# A nanobody against a Pop8-like protein, one step at a time

The target was the Ribonucleases P/MRP subunit Pop8-like domain-containing protein from Agaricomycetes.

Target sequence: MEPANHYIRFSVSPPNTDALTLRKALQDALSQTFGLVAANTYIDILWVAEDGTEVVLRVARSNAQRVLSAVAASAAYPRLSLVKSSAFLPSLLSVEPLS

Starting nanobody, numbered sequentially along its chain: QVQLVESGGGLVQAGGSLRLSCAASGRTSSILSTGWFRQAPGKEREFVAAIISIGDIPYYADSVKGRFTISRDNAKNTVYLQMNSLKPEDTAVYYCAALARFSDNLSEPSEYKYWGQGTQVTVSS

In silico complex, binder last:
């Protein structure tokens, strides 16, 4: 059986290109919302926009709602806001296949 | 800041093959998509193929599907276009382009911020 993934696109305000800062904001949100063990949730940052306004990450599907809930509840800086999430990466990117 | 350098162009007989390379340097981690476009004399730039860096998802124009293969070597920051079964109609200057933010249309040249210098491909009959 293949592990199920979920992909999450967040907007970032103010812009931030530093993946370590973004990871810490995510880990802090998880810890604050679900306790210290939740900071160990594996998050794979796949891409950070050149202008620092967006980030794409991959998590296990079983952890997706936990990450989304933690981010929504967080007052942490920088502010992460949900743009889109999907189990299917091309849908997340809003790119139509060319034939 | 991203710089792109194409290589691998040249003269080849119809039915032959060439492999183009696009080497990226600078802040390459911000690249979301790398694409190939081509321009024949007197024509507008035409989309050929693109690859999304996340998941290496390829996209092709209908005119090259089945003949061309786009691929990426992350360790070398290089995207390749393998061109097989070449036709005289494939003759053009081929440009590599990179996109470092979200776009709704990978086939539109105006969406791409970074461009290489171009490499000539000539297919003789």
């Amino acid at each position: 059986m293949e592990p199920a993934n979920h992909y999450i696109r967040f907007s970032v305000s103010p812009p931030n290109t530093d993946a370590l800062t973004l990871r810490k904001a995510l880990q802090d949100a998880l810890s604050q919302t679900f306790g210290l063990v939740a900071a160990n949730t594996y998050i794979d940052i796949l891409w950070v926009a050149e202008d620092g306004t967006e980030v794409v990450l991959r998590v296990a599907r079983s952890n997706a709602q936990r990450v989304l809930s933690a981010v929504a509840a967080s007052a942490a800086y920088p502010r992460l806001s949900l743009v889109k999430s999907s189990a299917f990466l091309p849908s997340l990117l809003s790119v139509e296949p060319l034939s | 800041q991203v710089q792109l350098v194409e290589s691998g162009g040249g003269l080849v007989q119809a039915g032959g093959s060439l492999r183009l390379s696009c080497a990226a340097s600078g802040r390459t981690s911000s690249i979301l998509s790398t694409g190939w476009f081509r321009q024949a004399p007197g024509k507008e730039r035409e989309f050929v193929a693109a690859i999304i860096s996340i998941g290496d998802i390829p996209y092709y124009a209908d005119s090259v599907k089945g003949r061309f293969t786009i691929s990426r070597d992350n360790a070398k920051n290089t995207v390749y276009l393998q061109m097989n079964s070449l036709k005289p109609e494939d003759t053009a200057v081929y440009y590599c382009a990179a996109l470092a933010r979200f776009s709704d249309n990978l086939s539109e040249p105006s969406e791409y911020k970074y461009w290489g210098q171009g490499t000539q491909v000539t297919v003789s009959s």

Every structure and binding effect described here was predicted by computation, and none was measured.

## F102→A

We began in the nanobody's CDR3, where F102 lay against target residues R9, W47, E54, V56 and L93. Replacing it with alanine gave a far poorer predicted binder, with no reliable placement on the target. Alanine keeps only a methyl group where the ring was, so the mutation probably emptied a central part of the interface.

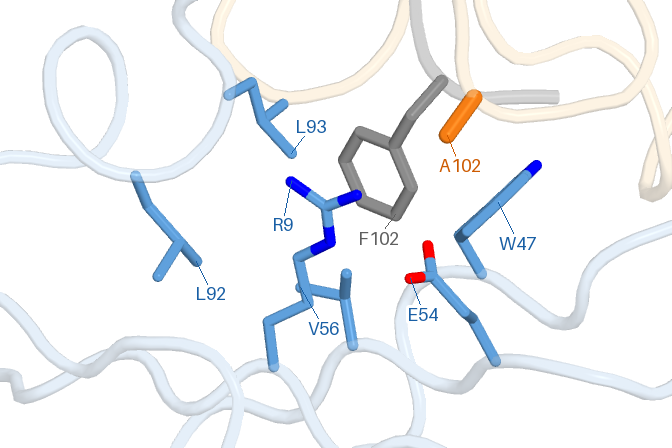
F102→A near target R9, W47, E54, V56 and L93, with the old side chain gray, the new one orange and target residues blue. Only one of the repeated predictions is pictured each time, with dashes for its possible hydrogen bonds; the text counts only contacts that most of the models share.

## Y59→V/F102→I/Y114→F

This step changed three aromatic residues. Y59 in CDR2 rested on target V95, E96 and P97, F102 sat among its five neighbors, and Y114 in CDR3 hydrogen-bonded to target E50. The variant came out far behind in the prediction, and its position was uncertain. Two rings and a hydrogen-bonding hydroxyl had gone at once, so we could not separate their costs.

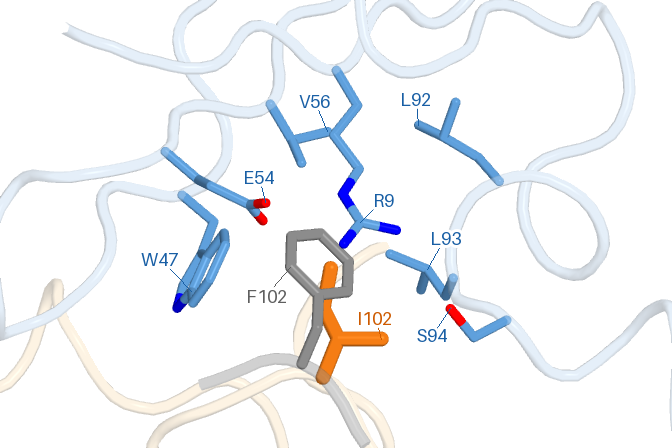
F102→I beside target R9, W47, E54, V56 and L93.

## I31→T/D104→S

Here both residues were peripheral: I31 in CDR1 grazed target W47, and D104 in CDR3 grazed target S94. The pair made a poorer predicted binder.

T31 still brushed target W47, and S104 brushed target E96. Elsewhere, nanobody S30 gained a hydrogen bond to target E50, but A100 lost its backbone bond to that residue, while I54 and Y59 lost contact with target V56 and V95, respectively. The mutations may have shifted how the loops sat.

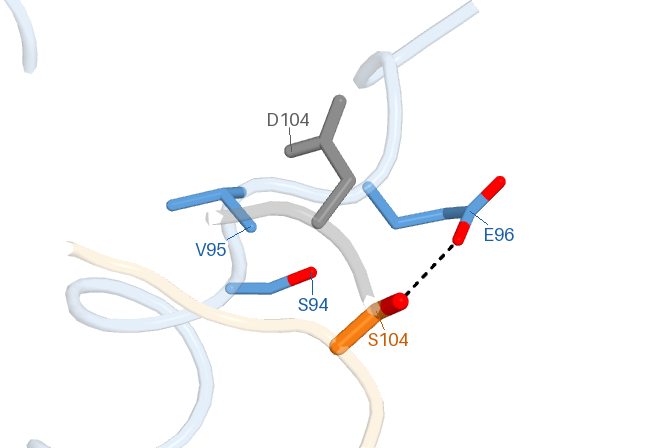
D104→S alongside target S94, V95 and E96.

## S33→I/R101→G/S107→L

S33 in CDR1 had no consistent contact with the target. In CDR3, R101 just reached target W47, and S107 lay against target L98. This combination came out behind in the prediction, without a dependable binding position. Bulk in place of two serines, or a glycine loosening CDR3, could have disturbed the loops, but the contacts did not identify a cause.

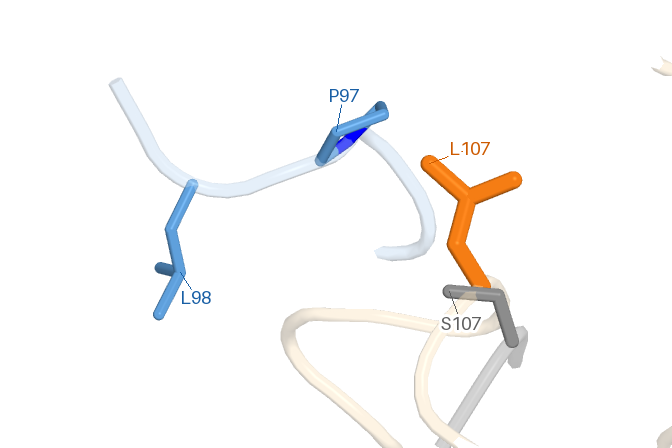
S107→L next to target P97 and L98.

## S103→N

S103, in CDR3, only skimmed target L93, S94 and V95. With asparagine there, the nanobody was a much poorer predicted binder and could not be placed with confidence. Such light contacts hardly explained the loss. Perhaps the position next to F102 needed a small residue, for room or for loop shape.

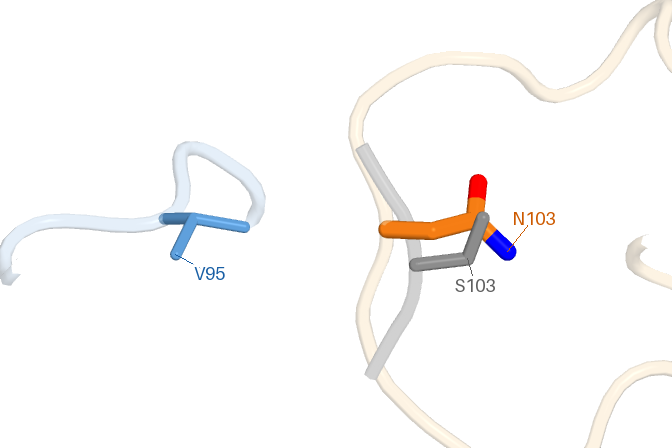
S103→N near target V95.

## R27→H/S30→E/F102→A

In CDR1, R27 lightly touched target T17 and E50, while S30 lay against target E50 and hydrogen-bonded through its backbone to target W47. Both were changed along with the F102 ring in CDR3. The result fell far behind in the prediction, with no settled arrangement. Glutamate near target E50 might have been repelled, but F102→A had done comparable damage alone.

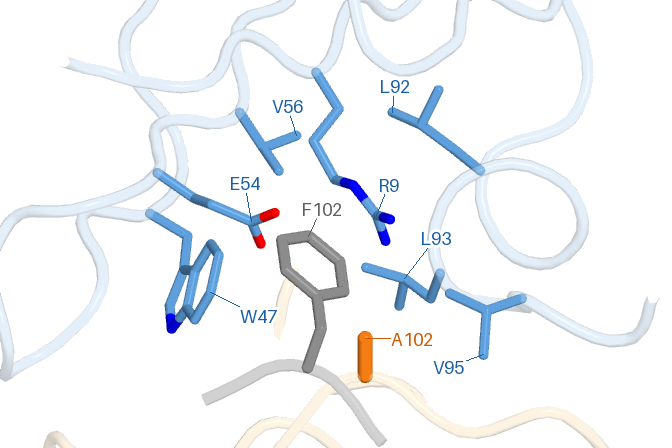
F102→A among target R9, W47, E54, V56 and L93.

## L32→I/Y59→E/S103→L

L32 in CDR1 leaned on target W47, Y59 covered target V95 through P97, and S103 skimmed the stretch just before. Mutating all three produced a far poorer predicted binder whose placement was unreliable. There were several possible reasons: altered branching against the tryptophan, a negative charge near target E96, and another larger residue at nanobody position 103.

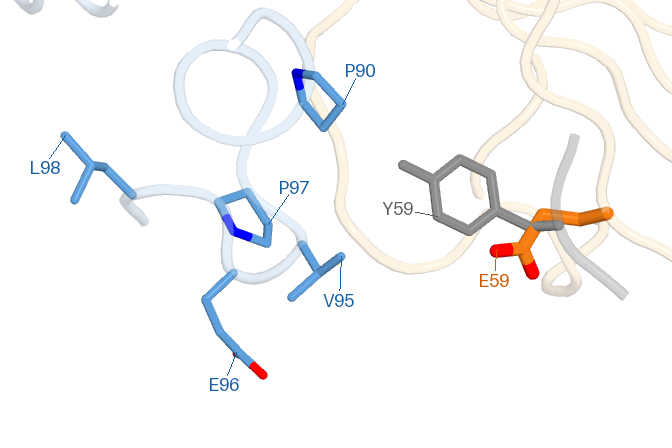
Y59→E facing target P90, V95, E96, P97 and L98.

## R27→K/S29→D/L32→I

This step stayed within CDR1. R27 brushed target T17 and E50, S29 brushed target W47, and L32 pressed against that same tryptophan. In the prediction, the variant came out far behind, and no convincing complex emerged. Isoleucine branches closer to the backbone than leucine and may have fitted badly, although the other two mutations could also have contributed.

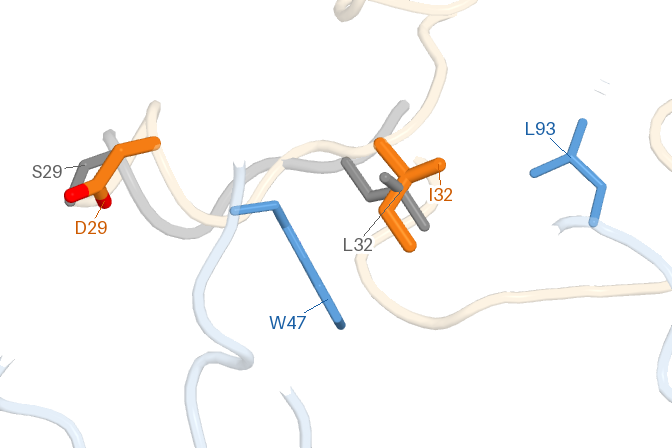
L32→I and S29→D with target W47 and L93.

## S29→D/I57→M

S29, at the edge of target W47, was now changed together with I57, a CDR2 residue resting on target L89 and P90. The variant came out about level in the prediction, so the starting nanobody remained the best design so far.

M57 kept both contacts, as suited another hydrophobic side chain. D29 made a backbone-to-backbone hydrogen bond with target V48, and nanobody R27 also bonded to the V48 backbone, but A100 lost its bond to target E50. Gains and losses may have canceled.

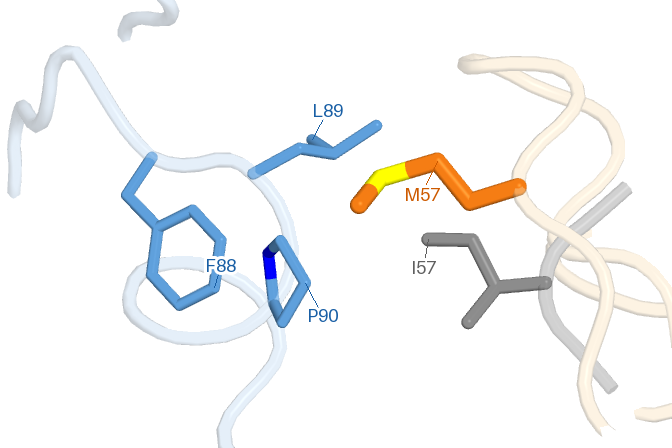
I57→M against target F88, L89 and P90.

## I54→D

I54 in CDR2 nestled among target L46, W47, V56 and L89, all hydrophobic. Aspartate in its place made a far poorer predicted binder, with no trustworthy position on the target. The likely reason was that it removed nonpolar packing and put a charge where shedding water would be costly.

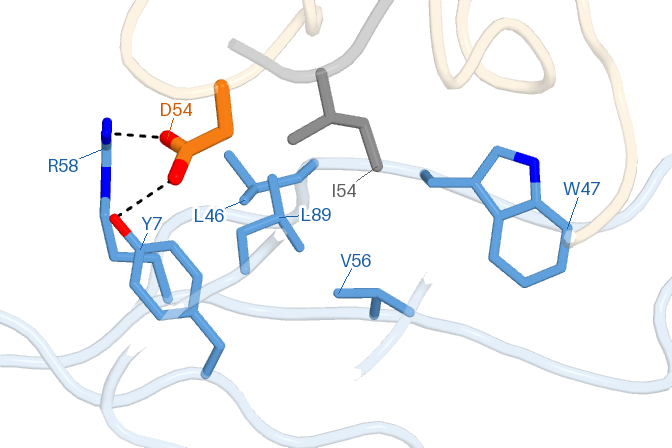
I54→D amid target L46, W47, V56 and L89.

## S30→R/I57→L/Y59→I

S30 touched target E50 and made its backbone bond to target W47. In CDR2, I57 sat on target L89 and P90, and Y59 on target V95, E96 and P97. This variant came out ahead in the prediction and became the best design so far, carrying all three mutations forward.

R30 kept the bond to target W47, added hydrogen bonds to the backbones of target T17 and V48, and lay along both residues and E50. L57 retained target P90, and I59 retained target V95. Arginine's reach and positive charge plausibly suited this acidic neighborhood, but no mutation was tested alone.

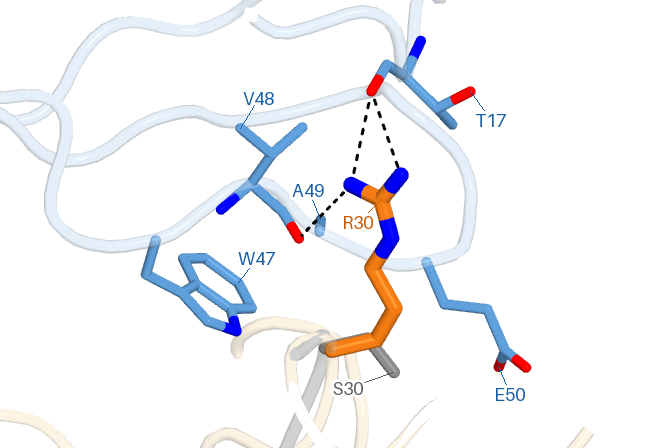
S30→R with target T17, W47, V48, A49 and E50.

## I54→Y/F102→L

In the updated design, I54 contacted target W47, V56, L89 and L93, while F102 contacted target R9, E54 and L93. Changing both left the nanobody far behind in the prediction, its placement in doubt. Tyrosine may have been too large for one site, or leucine a poor substitute for the flat ring at the other.

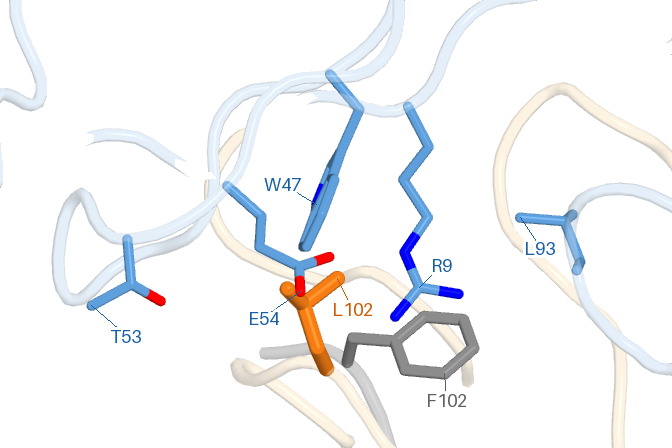
F102→L, with the variant laid onto the earlier design's pose, near target R9, W47, E54 and L93.

## S29→D/L32→I/I59→L

S29 still grazed target W47, L32 rested on it, and I59 rested on target V95. These mild-looking mutations gave a much poorer predicted binder that found no clear position. S29→D had been tolerated in an earlier combination, whereas every variant with L32→I had fared badly. That cast suspicion on position 32 without isolating it.

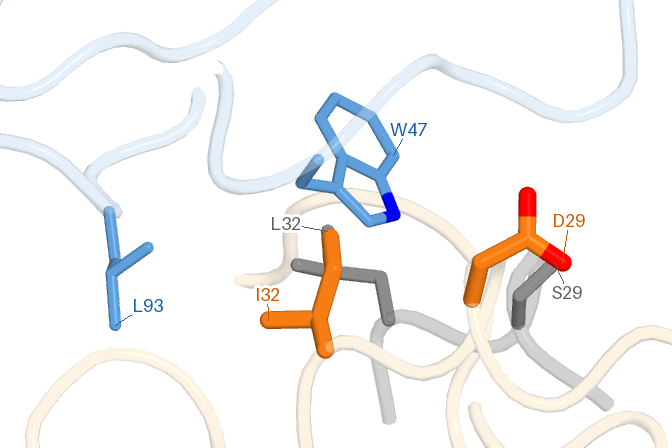
L32→I and S29→D beside target W47 and L93.

## R30→H/I54→G/Y114→R

R30 bonded to the backbones of target T17 and V48, I54 occupied the hydrophobic patch around target V56 and L89, and Y114 bonded to target E50. With all three replaced, the design came out far behind in the prediction and could not be positioned reliably. Histidine lacks arginine's reach, glycine has no side chain to pack, and arginine differs in shape from tyrosine, so any of them could have mattered.

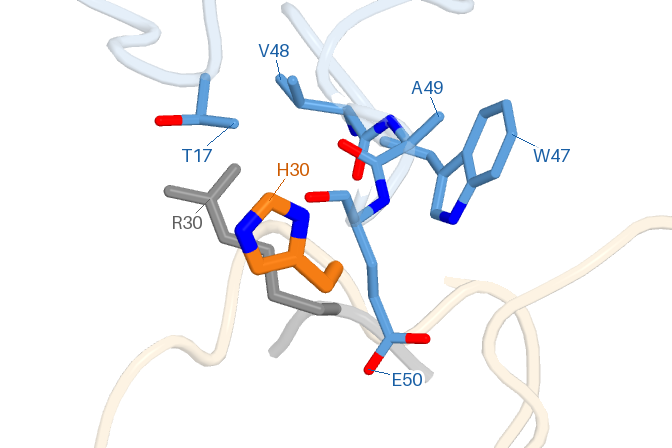
R30→H near target T17, W47, V48 and E50.

## R101→N

Back in CDR3, R101 made only glancing contact with target W47 and D51. Asparagine there yielded a better predicted binder, and the mutation was kept in the new best design so far.

N101 lay against target D51 and hydrogen-bonded to the backbones of target E50 and D51. A short amide apparently fitted this loop better than a long, flexible cation. Even beside two acidic residues, geometry seemed to count for more than opposite charge.

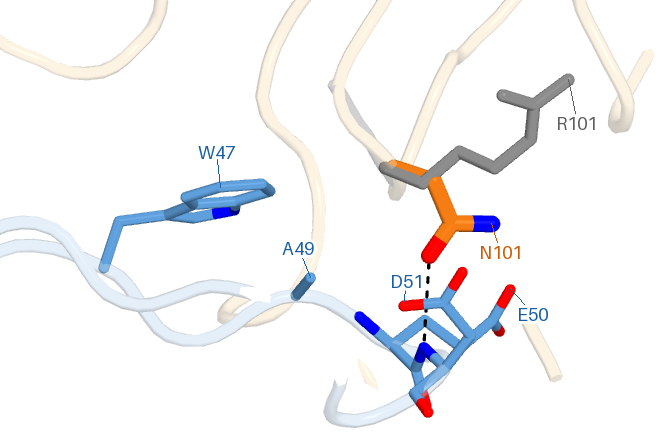
R101→N beside target W47, A49, E50 and D51.

## P58→T/L106→F

Neither P58 in CDR2 nor L106 in CDR3 held a consistent target contact at this point, although L106 had touched target V95 in the starting design. The pair came out ahead in the prediction, and both mutations joined the best design so far.

F106 settled against target V95, while T58 made no lasting contact. The larger ring probably bridged a gap to the valine, though replacing proline could also have helped by relaxing CDR2.

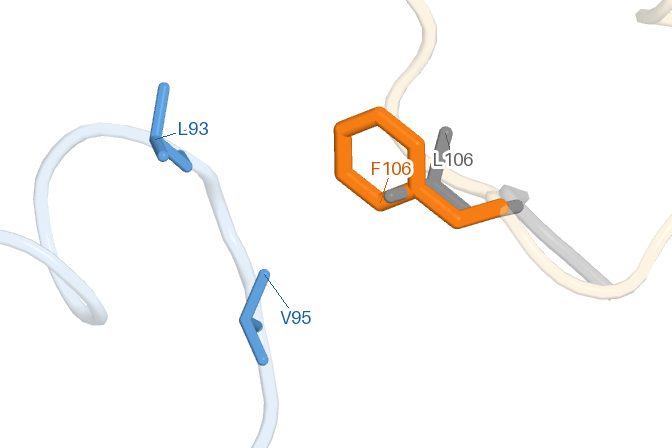
L106→F near target L93 and V95.

## R30→Y/F102→D

R30 held its hydrogen bonds to target T17, W47 and V48, and F102 lay against target R9, W47, E54 and L93. The double mutant was a far poorer predicted binder, with no credible placement. Tyrosine probably could not reproduce arginine's bonds, and aspartate traded a broad ring for a negative charge near target E54. Either might have been enough.

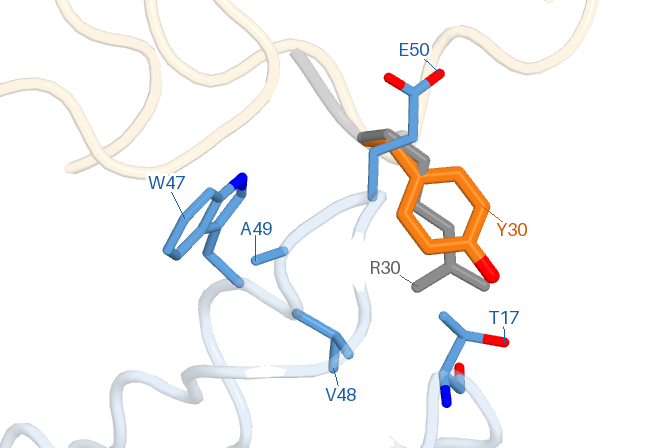
R30→Y, with the variant laid onto the earlier design's pose, near target T17, W47, V48 and E50.

## N101→Y

N101 in CDR3 was bonded to the backbones of target E50 and D51. Tyrosine at this position came out behind in the prediction.

Y101 touched both residues and hydrogen-bonded to target E50, but the two backbone bonds were gone. Nanobody R30 also lost its bond to target V48, and F102 its contact with target E54. The bulky ring seemed to unsettle its neighbors, again suggesting that a compact polar residue fitted best.

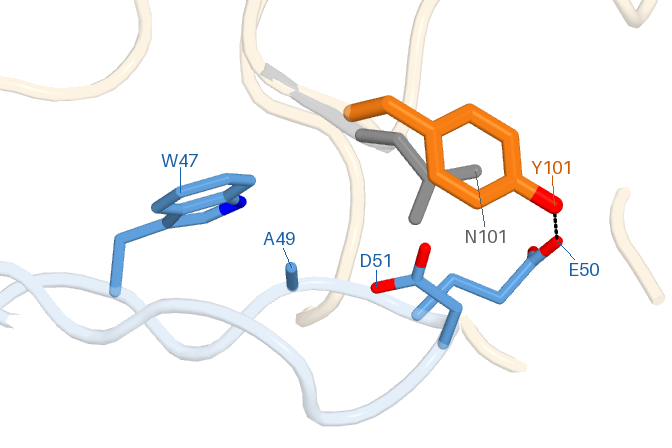
N101→Y against target W47, A49, E50 and D51.

## R30→V/I31→Y

In CDR1, R30 reached the backbones of target T17 and V48, while I31 only brushed target W47. The prediction put this variant far behind, and its binding position was unresolved. Valine cannot make side-chain hydrogen bonds, which offered a likely explanation, but the added bulk of Y31 may also have interfered.

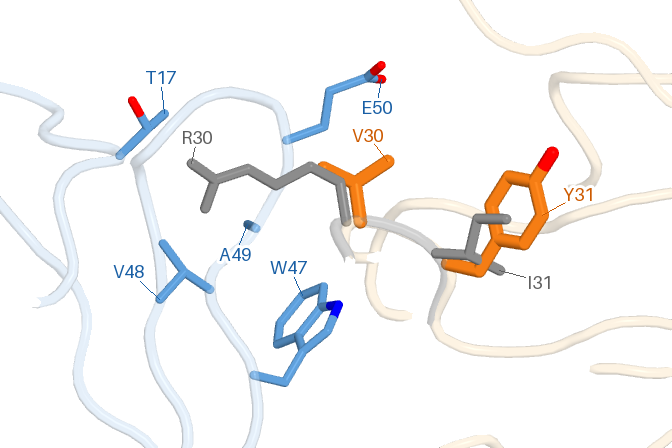
R30→V and I31→Y with target T17, W47, V48 and E50.

## The resulting design and what the target wanted

The best design overall carried S30→R/I57→L/P58→T/Y59→I/R101→N/L106→F. It was a far better predicted binder than the starting nanobody, and its interface was modelled with confidence.

Final sequence: QVQLVESGGGLVQAGGSLRLSCAASGRTSRILSTGWFRQAPGKEREFVAAIISIGDLTIYADSVKGRFTISRDNAKNTVYLQMNSLKPEDTAVYYCAALANFSDNFSEPSEYKYWGQGTQVTVSS

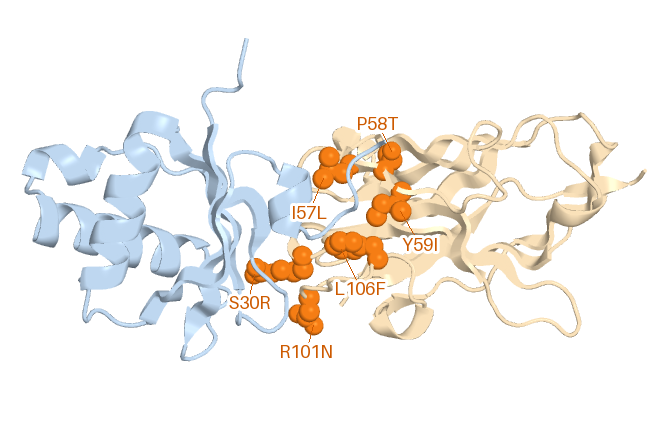
The whole final complex, with the target pale blue, the nanobody pale orange and the side chains that differ from the start as orange spheres.

The predictions favored a hydrophobic center. Nanobody I54 supplied a branched nonpolar side chain against target L46, W47, V56, L89 and L93, and F102 supplied an aromatic ring against target R9, W47, E54 and L93. Single mutations showed how much both mattered. Around them, L32 met target W47, L57 met target L89 and P90, and I59 and F106 met target V95. Position 57 appeared to accept several hydrophobic residues.

Along the target's V48 to D51 stretch, the predictions favored well-placed hydrogen bonds, especially to backbone. The nanobody's long R30 reached target T17 and V48, and its short N101 bonded to target E50 and D51. Target E50 was also held by the nanobody's A100 backbone, a salt bridge from K113 and a hydrogen bond from Y114.

As for what to avoid, the predictions argued most directly against aspartate at nanobody position 54, removing the ring at 102, tyrosine in place of N101, and enlarging S103 to asparagine. Replacing L32 or R30 also looked risky, although that evidence came only from combined mutations.